# Shaping a nanobody against a Wolbachia toxin

A loop tyrosine, set between an arginine and a glycine, is the most distinctive residue of this site on a putative addiction module toxin from an unclassified Wolbachia.

Target sequence: MEPKEYKIKFLESVDKKDLPRIPKKERETIKKAIAERLKTDPANRGEALRYGLKGYRRLKVGKCRVVYQINVIQYLVTVVSIKYRKDVYKKKIKSV

Starting nanobody (VHH): DVQLVESGGGLVHPGGSLRLSCAASGRTFDLDAVGWFRQAPGKDREFVAAIVLFIDKTYYADSVQGRFTISRDNDKNSVYLQMNSLKPEDTAVYYCAAIEEVYDLSVAEEYDYWGRGTQVTVSS

Predicted starting complex, target first:
Amino acid sequence: MEPKEYKIKFLESVDKKDLPRIPKKERETIKKAIAERLKTDPANRGEALRYGLKGYRRLKVGKCRVVYQINVIQYLVTVVSIKYRKDVYKKKIKSV
Amino acid sequence: DVQLVESGGGLVHPGGSLRLSCAASGRTFDLDAVGWFRQAPGKDREFVAAIVLFIDKTYYADSVQGRFTISRDNDKNSVYLQMNSLKPEDTAVYYCAAIEEVYDLSVAEEYDYWGRGTQVTVSS
Repeated sequence: MEPKEYKIKFLESVDKKDLPRIPKKERETIKKAIAERLKTDPANRGEALRYGLKGYRRLKVGKCRVVYQINVIQYLVTVVSIKYRKDVYKKKIKSV
Repeated sequence: DVQLVESGGGLVHPGGSLRLSCAASGRTFDLDAVGWFRQAPGKDREFVAAIVLFIDKTYYADSVQGRFTISRDNDKNSVYLQMNSLKPEDTAVYYCAAIEEVYDLSVAEEYDYWGRGTQVTVSS
């Protein structure tokens, strides 16, 4: 039995605000990589966000940090934020 | 990168209202969330409210739920805290703060940028 595949939707704000901040030549490659990573078993990708953001997960795809929400009834993943980080990415030490 | 300036604090009688403003400048489009913390003398900084910018969802501490409302104005790069039904225990310095990559809205250590604070005093 093949795993159920999810449809990947990008919010209008992601298409209009987030993606234009990514270098033009990388945009389609990044969207394709995100969709491939999330189409199967999206509930076990990335890390779950906490407290006020329950139901959202963050995944690293290349230089991008992607926040998404899963609708398990409709088999839909909605990408709600994409942040492109290059030389200025700031890492936080949260668990140590 | 991001600078935050609070305004709107002051002295008010119990039951009164105040509206705090947080004006943001710099690379504000990279922010995940903006929130408010407060600190009374001799106490730790505590979470008050936050708004998650990419979904327009708001969160409140239990102690202010129903009395305070956080909102934003994208045209002015500003976040507001409308404080109603104020009590003496609301007396504190109120800080605006912002997170680039949110993990937990209620944890002050998660916030990357902080304003200088604005004093709110609720007294008879």

All structures and outcomes here come from computation, with nothing measured at the bench. Numbering is sequential along each chain and follows no antibody scheme. Every swap is in the binder, and each trial is built on and compared with the reference, the best design so far.

## Trial 1: D30N, D104F, E110L

What follows when D30N, D104F and E110L remove three acids? Predicted affinity decreases. In the reference, the backbone of D30 in CDR1 hydrogen-bonds to target K83, while in CDR3 D104 rests against target Y51 and E110 has no steady partner. The variant cannot be placed reliably, though losing negative charge may suit this basic site poorly.

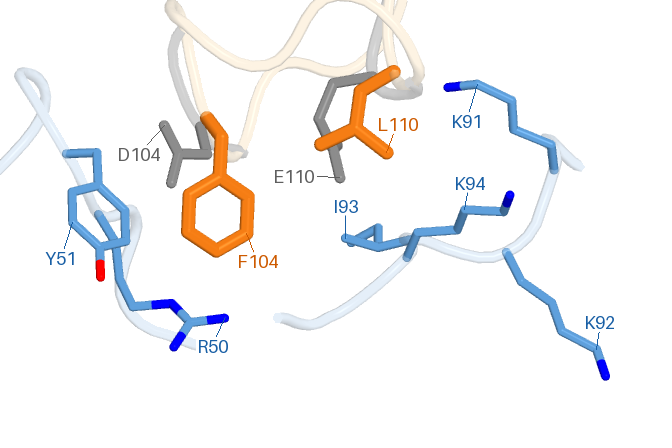
D104F and E110L near target R50, Y51 and K91, with old side chains gray, new ones orange and target residues blue. Only one of the repeated predictions is pictured each time, with dashes for its possible hydrogen bonds; the text counts only contacts that most of the models share.

## Trial 2: E101D, Y103F, L105G

How does trimming CDR3 with E101D, Y103F and L105G turn out? It brings a predicted gain, and this design becomes the reference. Where E101 only lay against target R58, D101 forms salt bridges with target R65 and R85. F103 keeps the backbone pairing with target R50 and adds packing on target E47 and L49, while G105 gives up contact with target G52. The shorter acid may fit the arginines better, but no swap can be credited alone.

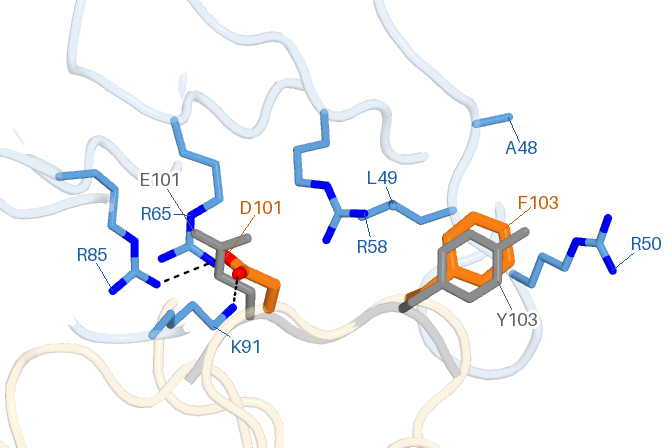
Y103F and E101D with target L49, R50, R58, R65 and R85.

## Trial 3: F54Y, I55M, D104W

What do F54Y, I55M and D104W do together? Predicted affinity falls sharply. In CDR2, F54 normally sits on target V67, V80 and S81, and I55 on target Y56 and V80; D104 now lies against target R50. No dependable pose emerges for the variant, so disruption of the largely nonpolar CDR2 patch is only a guess.

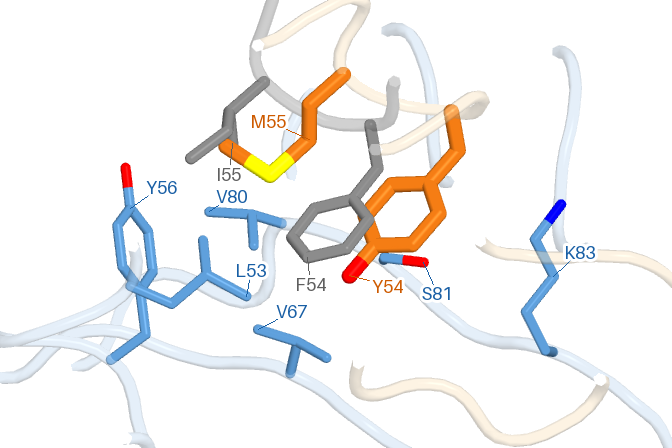
F54Y and I55M beside target Y56, V67, V80 and S81.

## Trial 4: D101N, D104S, S106G

Where do D101N, D104S and S106G leave the design? It is a much poorer predicted binder, with no trustworthy pose. Asparagine lacks the charge that D101 offers target R65 and R85, which is a plausible cause. However, the side chains touching target R50 (D104) and target Y51 (S106) change too.

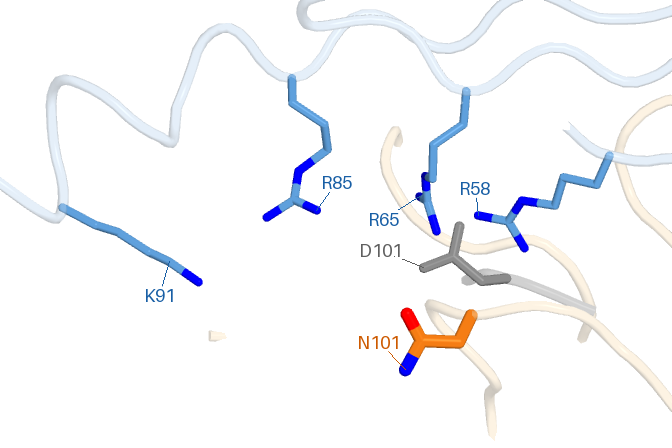
D101N among target R58, R65 and R85.

## Trial 5: T58A

Does T58A, in CDR2, make a difference? Predicted affinity increases, and the swap is carried forward. Neither threonine nor alanine touches the target steadily here, so the contacts do not explain the gain.

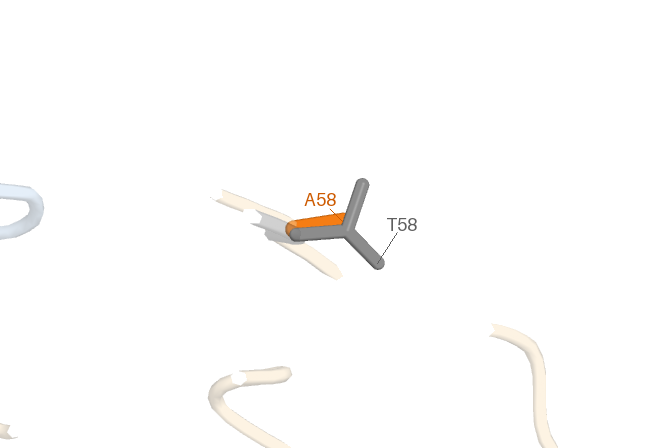
T58A, with no target residue near enough to draw.

## Trial 6: D30G, V52L, F103M

How do D30G, V52L and F103M fare? They give a large predicted loss. G30 keeps the backbone bond to target K83, and L52, like valine, meets target L53. M103 retains its backbone pairing with target R50 but stops packing against it. Salt bridges from binder D32 to target R65 and binder D101 to target R58 also vanish, so the harm may be spread out.

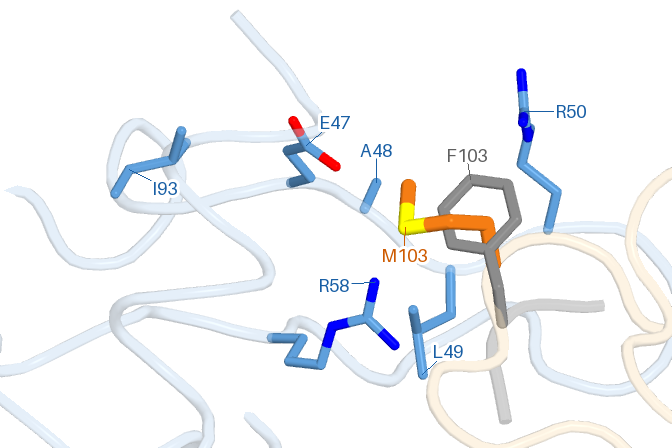
F103M beside target E47, L49, R50 and R58.

## Trial 7: D101N, F103L, D104N

What comes of D101N, F103L and D104N? Predicted affinity is far lower. Position 101 trades salt bridges with target R58 and R65 for hydrogen bonds to target R65 and R85. L103 loses the ring's contact with target E47 and R58, and position 104 moves from target R50 to Y51. Less charge and less packing probably both contribute.

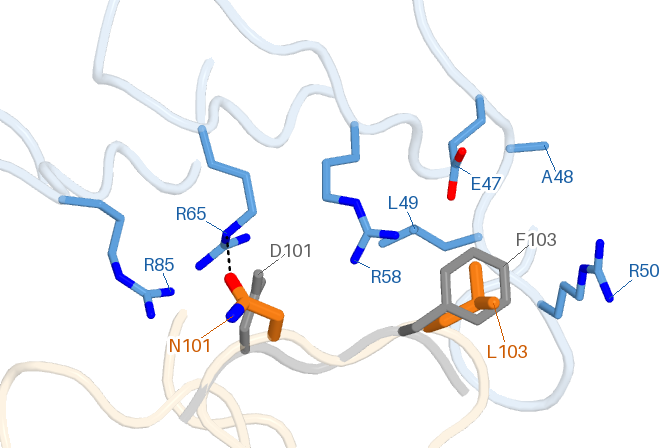
F103L and D101N with target E47, L49, R58, R65 and R85.

## Trial 8: V52I

What does the extra carbon of V52I do? Predicted affinity decreases, so the reference keeps valine. Both side chains lean on target L53. Binder F54 gains contact with that leucine while binder F103 loses target E47, an exchange that offers no clear explanation.

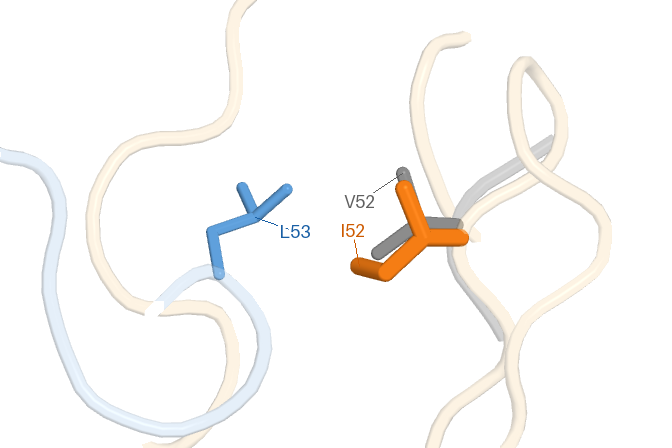
V52I next to target L53.

## Trial 9: D101Y, V102T, D104E

How does CDR3 respond to D101Y, V102T and D104E? The set is predicted to be very damaging, and its placement is uncertain. Tyrosine cannot reproduce the salt bridges from D101 to target R58 and R65. Threonine puts a hydroxyl where V102 meets nonpolar target L53, and E104 lengthens the acid beside target R50. Any of these could be responsible.

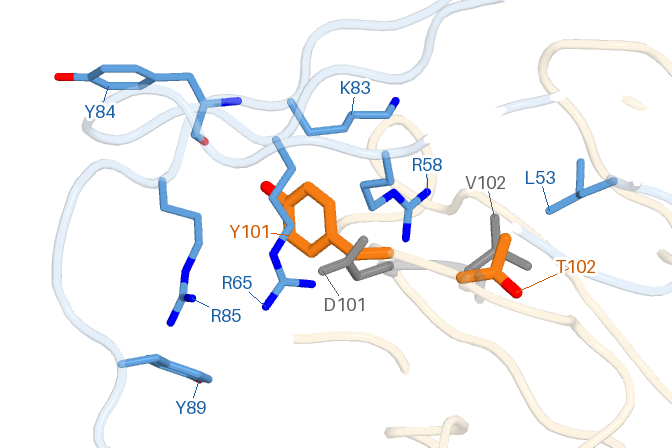
D101Y and V102T near target L53, R58, R65 and R85.

## Trial 10: F29S, V52I, K57R

What happens when F29S, V52I and K57R come together? The result is a better predicted binder and the new reference. F29 lay against target R21, whereas S29 hydrogen-bonds to it through both side chain and backbone. R57 keeps lysine's bond to the backbone of target G52, adds one to the backbone of target K54 and rests on target Y56. I52 touches target G52 as well as L53.

Since V52I alone was a predicted loss, the gain probably comes from one or both of its companions, or from the combination.

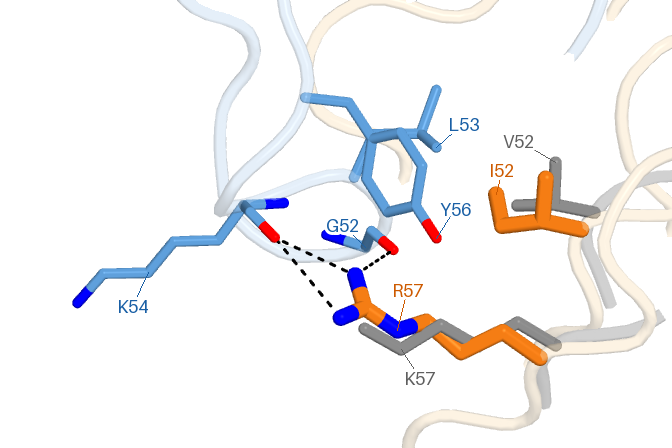
K57R and V52I along target G52, L53, K54 and Y56.

## Trial 11: D30F, D101E, F103Y

Which way do D30F, D101E and F103Y move the prediction? Affinity is predicted to decrease steeply. F30 keeps the backbone bond to target K83 but forfeits the salt bridge that D30 now makes with target R21. E101 pairs with target R58 and R65 but misses R85, and Y103 stops packing on target L49 and R50. This agrees with trial 2 without isolating a cause.

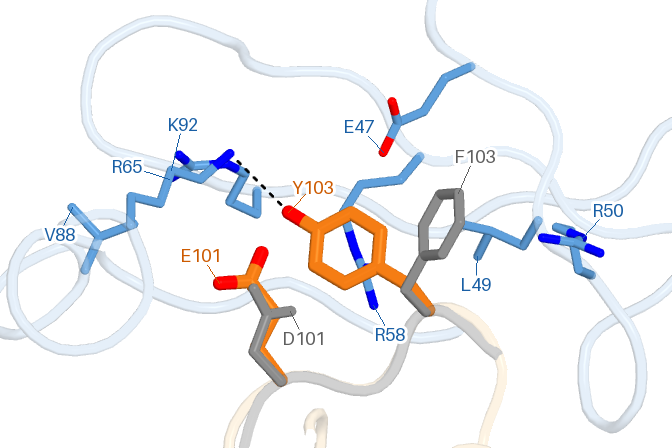
F103Y and D101E with target E47, L49, R50, R58 and R65.

## Trial 12: F54Y, D104P, D112V

What is the effect of F54Y, D104P and D112V? There is a large predicted loss, and the nanobody shifts on the target. Y54 loses target V67, and V112 gives up a faint contact with target K91. P104 only grazes target L53, whereas D104 touched target R50 and paired backbones with target G52. Proline's missing amide hydrogen or its rigidity may prevent that pairing.

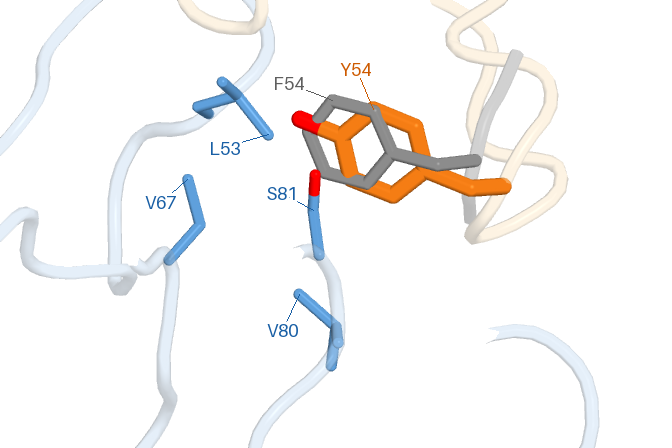
F54Y against target L53, V67, V80 and S81.

## Trial 13: D101E, F103H, E110Q

How do D101E, F103H and E110Q compare with the reference? Predicted affinity is much lower, again with a displaced pose. E101 bridges to target R58 but no longer to R65 or R85. H103 hydrogen-bonds to target R58 in place of phenylalanine's broad packing and its backbone pairing with target R50. Position 110 stays out of steady contact, making the other two swaps likelier causes.

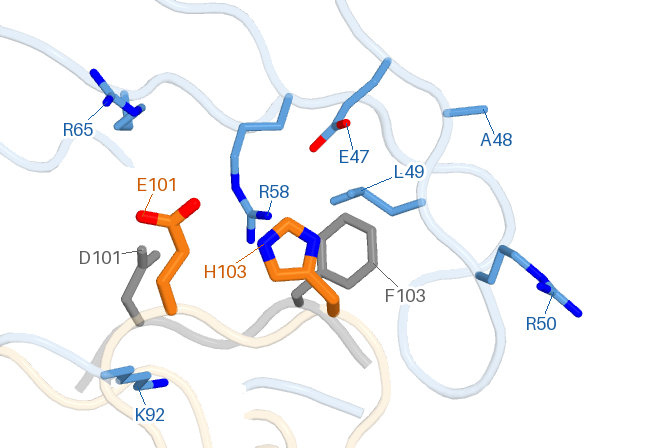
D101E and F103H near target L49, R50, R58 and R65.

## Trial 14: Y59G

What if Y59G removes a CDR2 side chain? Predicted affinity decreases greatly. Y59 covers target Y51 and G52, while glycine hardly reaches that tyrosine. Binder D104 also loses its hold on target R50 and G52, suggesting that the ring helps seat this target loop against CDR3.

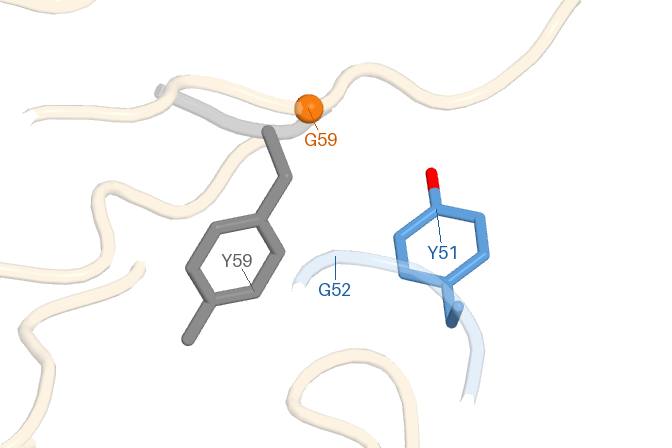
Y59G beside target Y51 and G52.

## Trial 15: D30E, I55M, F103E

What do D30E, I55M and F103E yield? A far poorer predicted binder results, with no reliable pose to inspect. The swaps alter the partners of target R21 (D30), target Y56 and V80 (I55), and target E47, L49, R50 and R58 (F103). Replacing a ring with an acid near target E47 could add repulsion to lost packing.

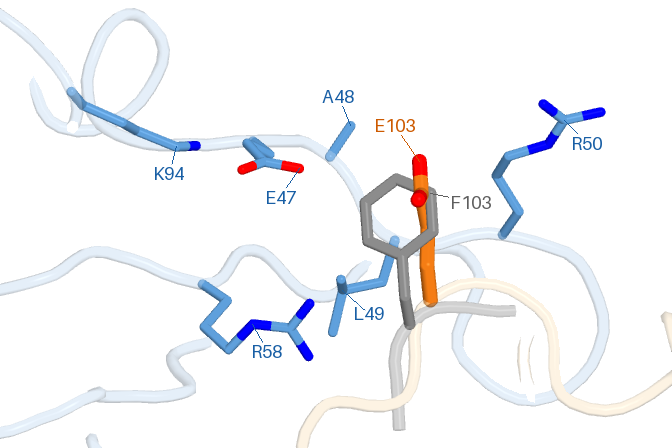
F103E near target E47, L49, R50 and R58.

## Trial 16: D30S, I52F, I55H

How are D30S, I52F and I55H received? They are predicted to be highly damaging, and the binding position is unresolved. Serine removes the charge facing target R21, phenylalanine may crowd target G52 and L53, and histidine brings polarity to target Y56 and V80. These possibilities cannot be separated.

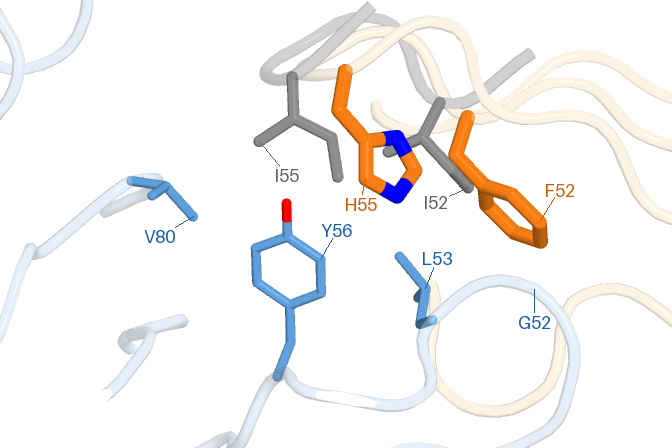
I55H and I52F with target G52, L53, Y56 and V80.

## Trial 17: L31F

Does L31F in CDR1 change anything? Predicted affinity is lower. Leucine and phenylalanine both merely brush target K83. Binder I52 loses contact with target G52, which hints at an indirect effect but leaves the cause unclear.

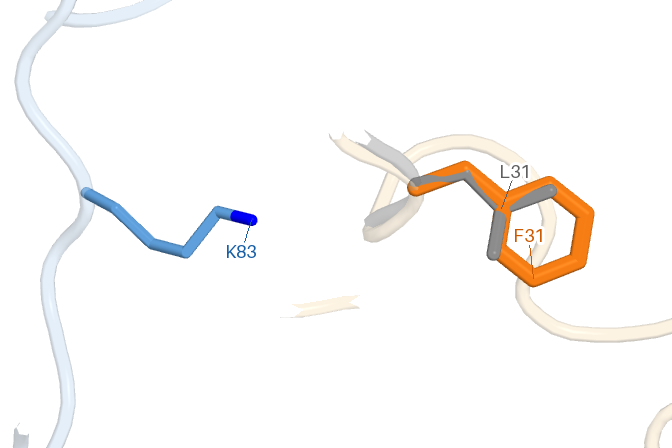
L31F near target K83.

## Trial 18: D32E

What does D32E do by lengthening a CDR1 acid? It causes a large predicted loss. D32 bridges to target R65 and K83, and E32 keeps only the lysine. Binder D101 also exchanges target R58 for K83, and binder F103 loses its backbone pairing with target R50. With charge unchanged, side-chain reach appears to be what matters.

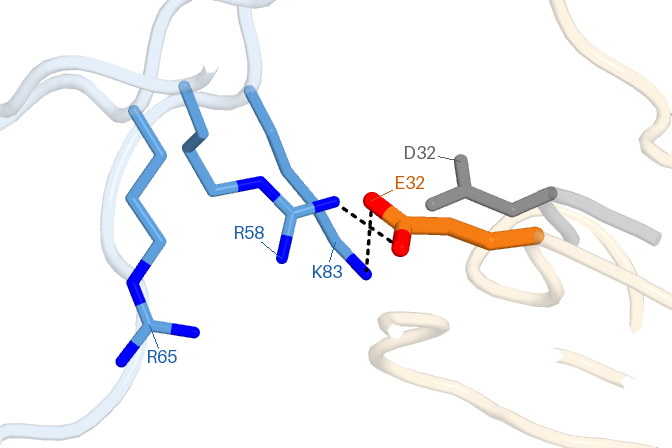
D32E among target R58, R65 and K83.

## Trial 19: F54I, I55L, V107L

How do the nonpolar swaps F54I, I55L and V107L perform? Predicted affinity is far lower. I54 only skims target L53, V67, V80 and S81, which the ring covered. L55 keeps target Y56 but trades target V80 for L53, and position 107 makes no steady contact either way. The patch seems to need a matching shape as well as nonpolar character.

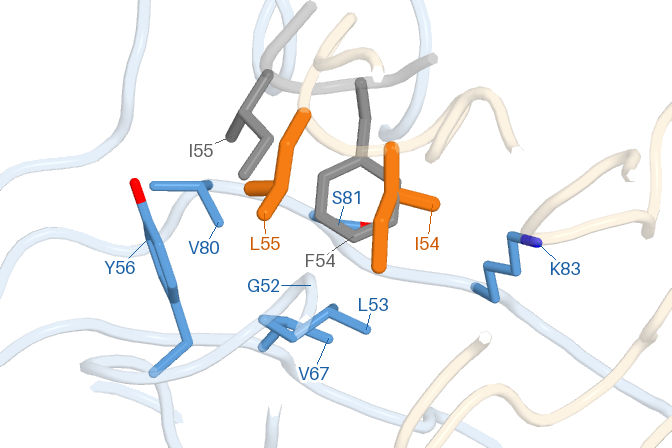
F54I and I55L facing target L53, Y56, V67, V80 and S81.

## The final design and what the target wants

The design from trial 10 is the overall best and a far better predicted binder than the start. It carries F29S, V52I, K57R, T58A, E101D, Y103F and L105G.

Final sequence: DVQLVESGGGLVHPGGSLRLSCAASGRTSDLDAVGWFRQAPGKDREFVAAIILFIDRAYYADSVQGRFTISRDNDKNSVYLQMNSLKPEDTAVYYCAAIEDVFDGSVAEEYDYWGRGTQVTVSS

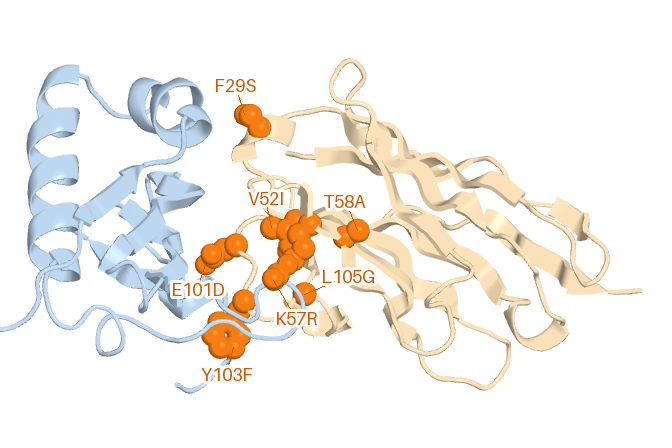
The final complex, with the target pale blue, the binder pale orange and side chains changed from the start as orange spheres.

The predictions favor short acids at binder positions 32 and 101, facing the basic cluster of target R58, R65, K83 and R85. They also favor aromatic rings: Y59 on target Y51 and G52, F54 on the patch around target V67 and V80, and F103 across target E47, L49, R50 and R58. Around these, binder I55 and V102 supply nonpolar packing, S29 and D30 engage target R21, and R57 and D104 hydrogen-bond to the target loop's backbone.

Single swaps argue most clearly against lengthening binder D32 or stripping the ring from binder Y59. Grouped swaps suggest, less directly, that the binder should avoid a longer or neutral residue at 101, replacements for F54 and F103, and proline at 104. On this surface, the predictions favor matching length and shape as well as charge.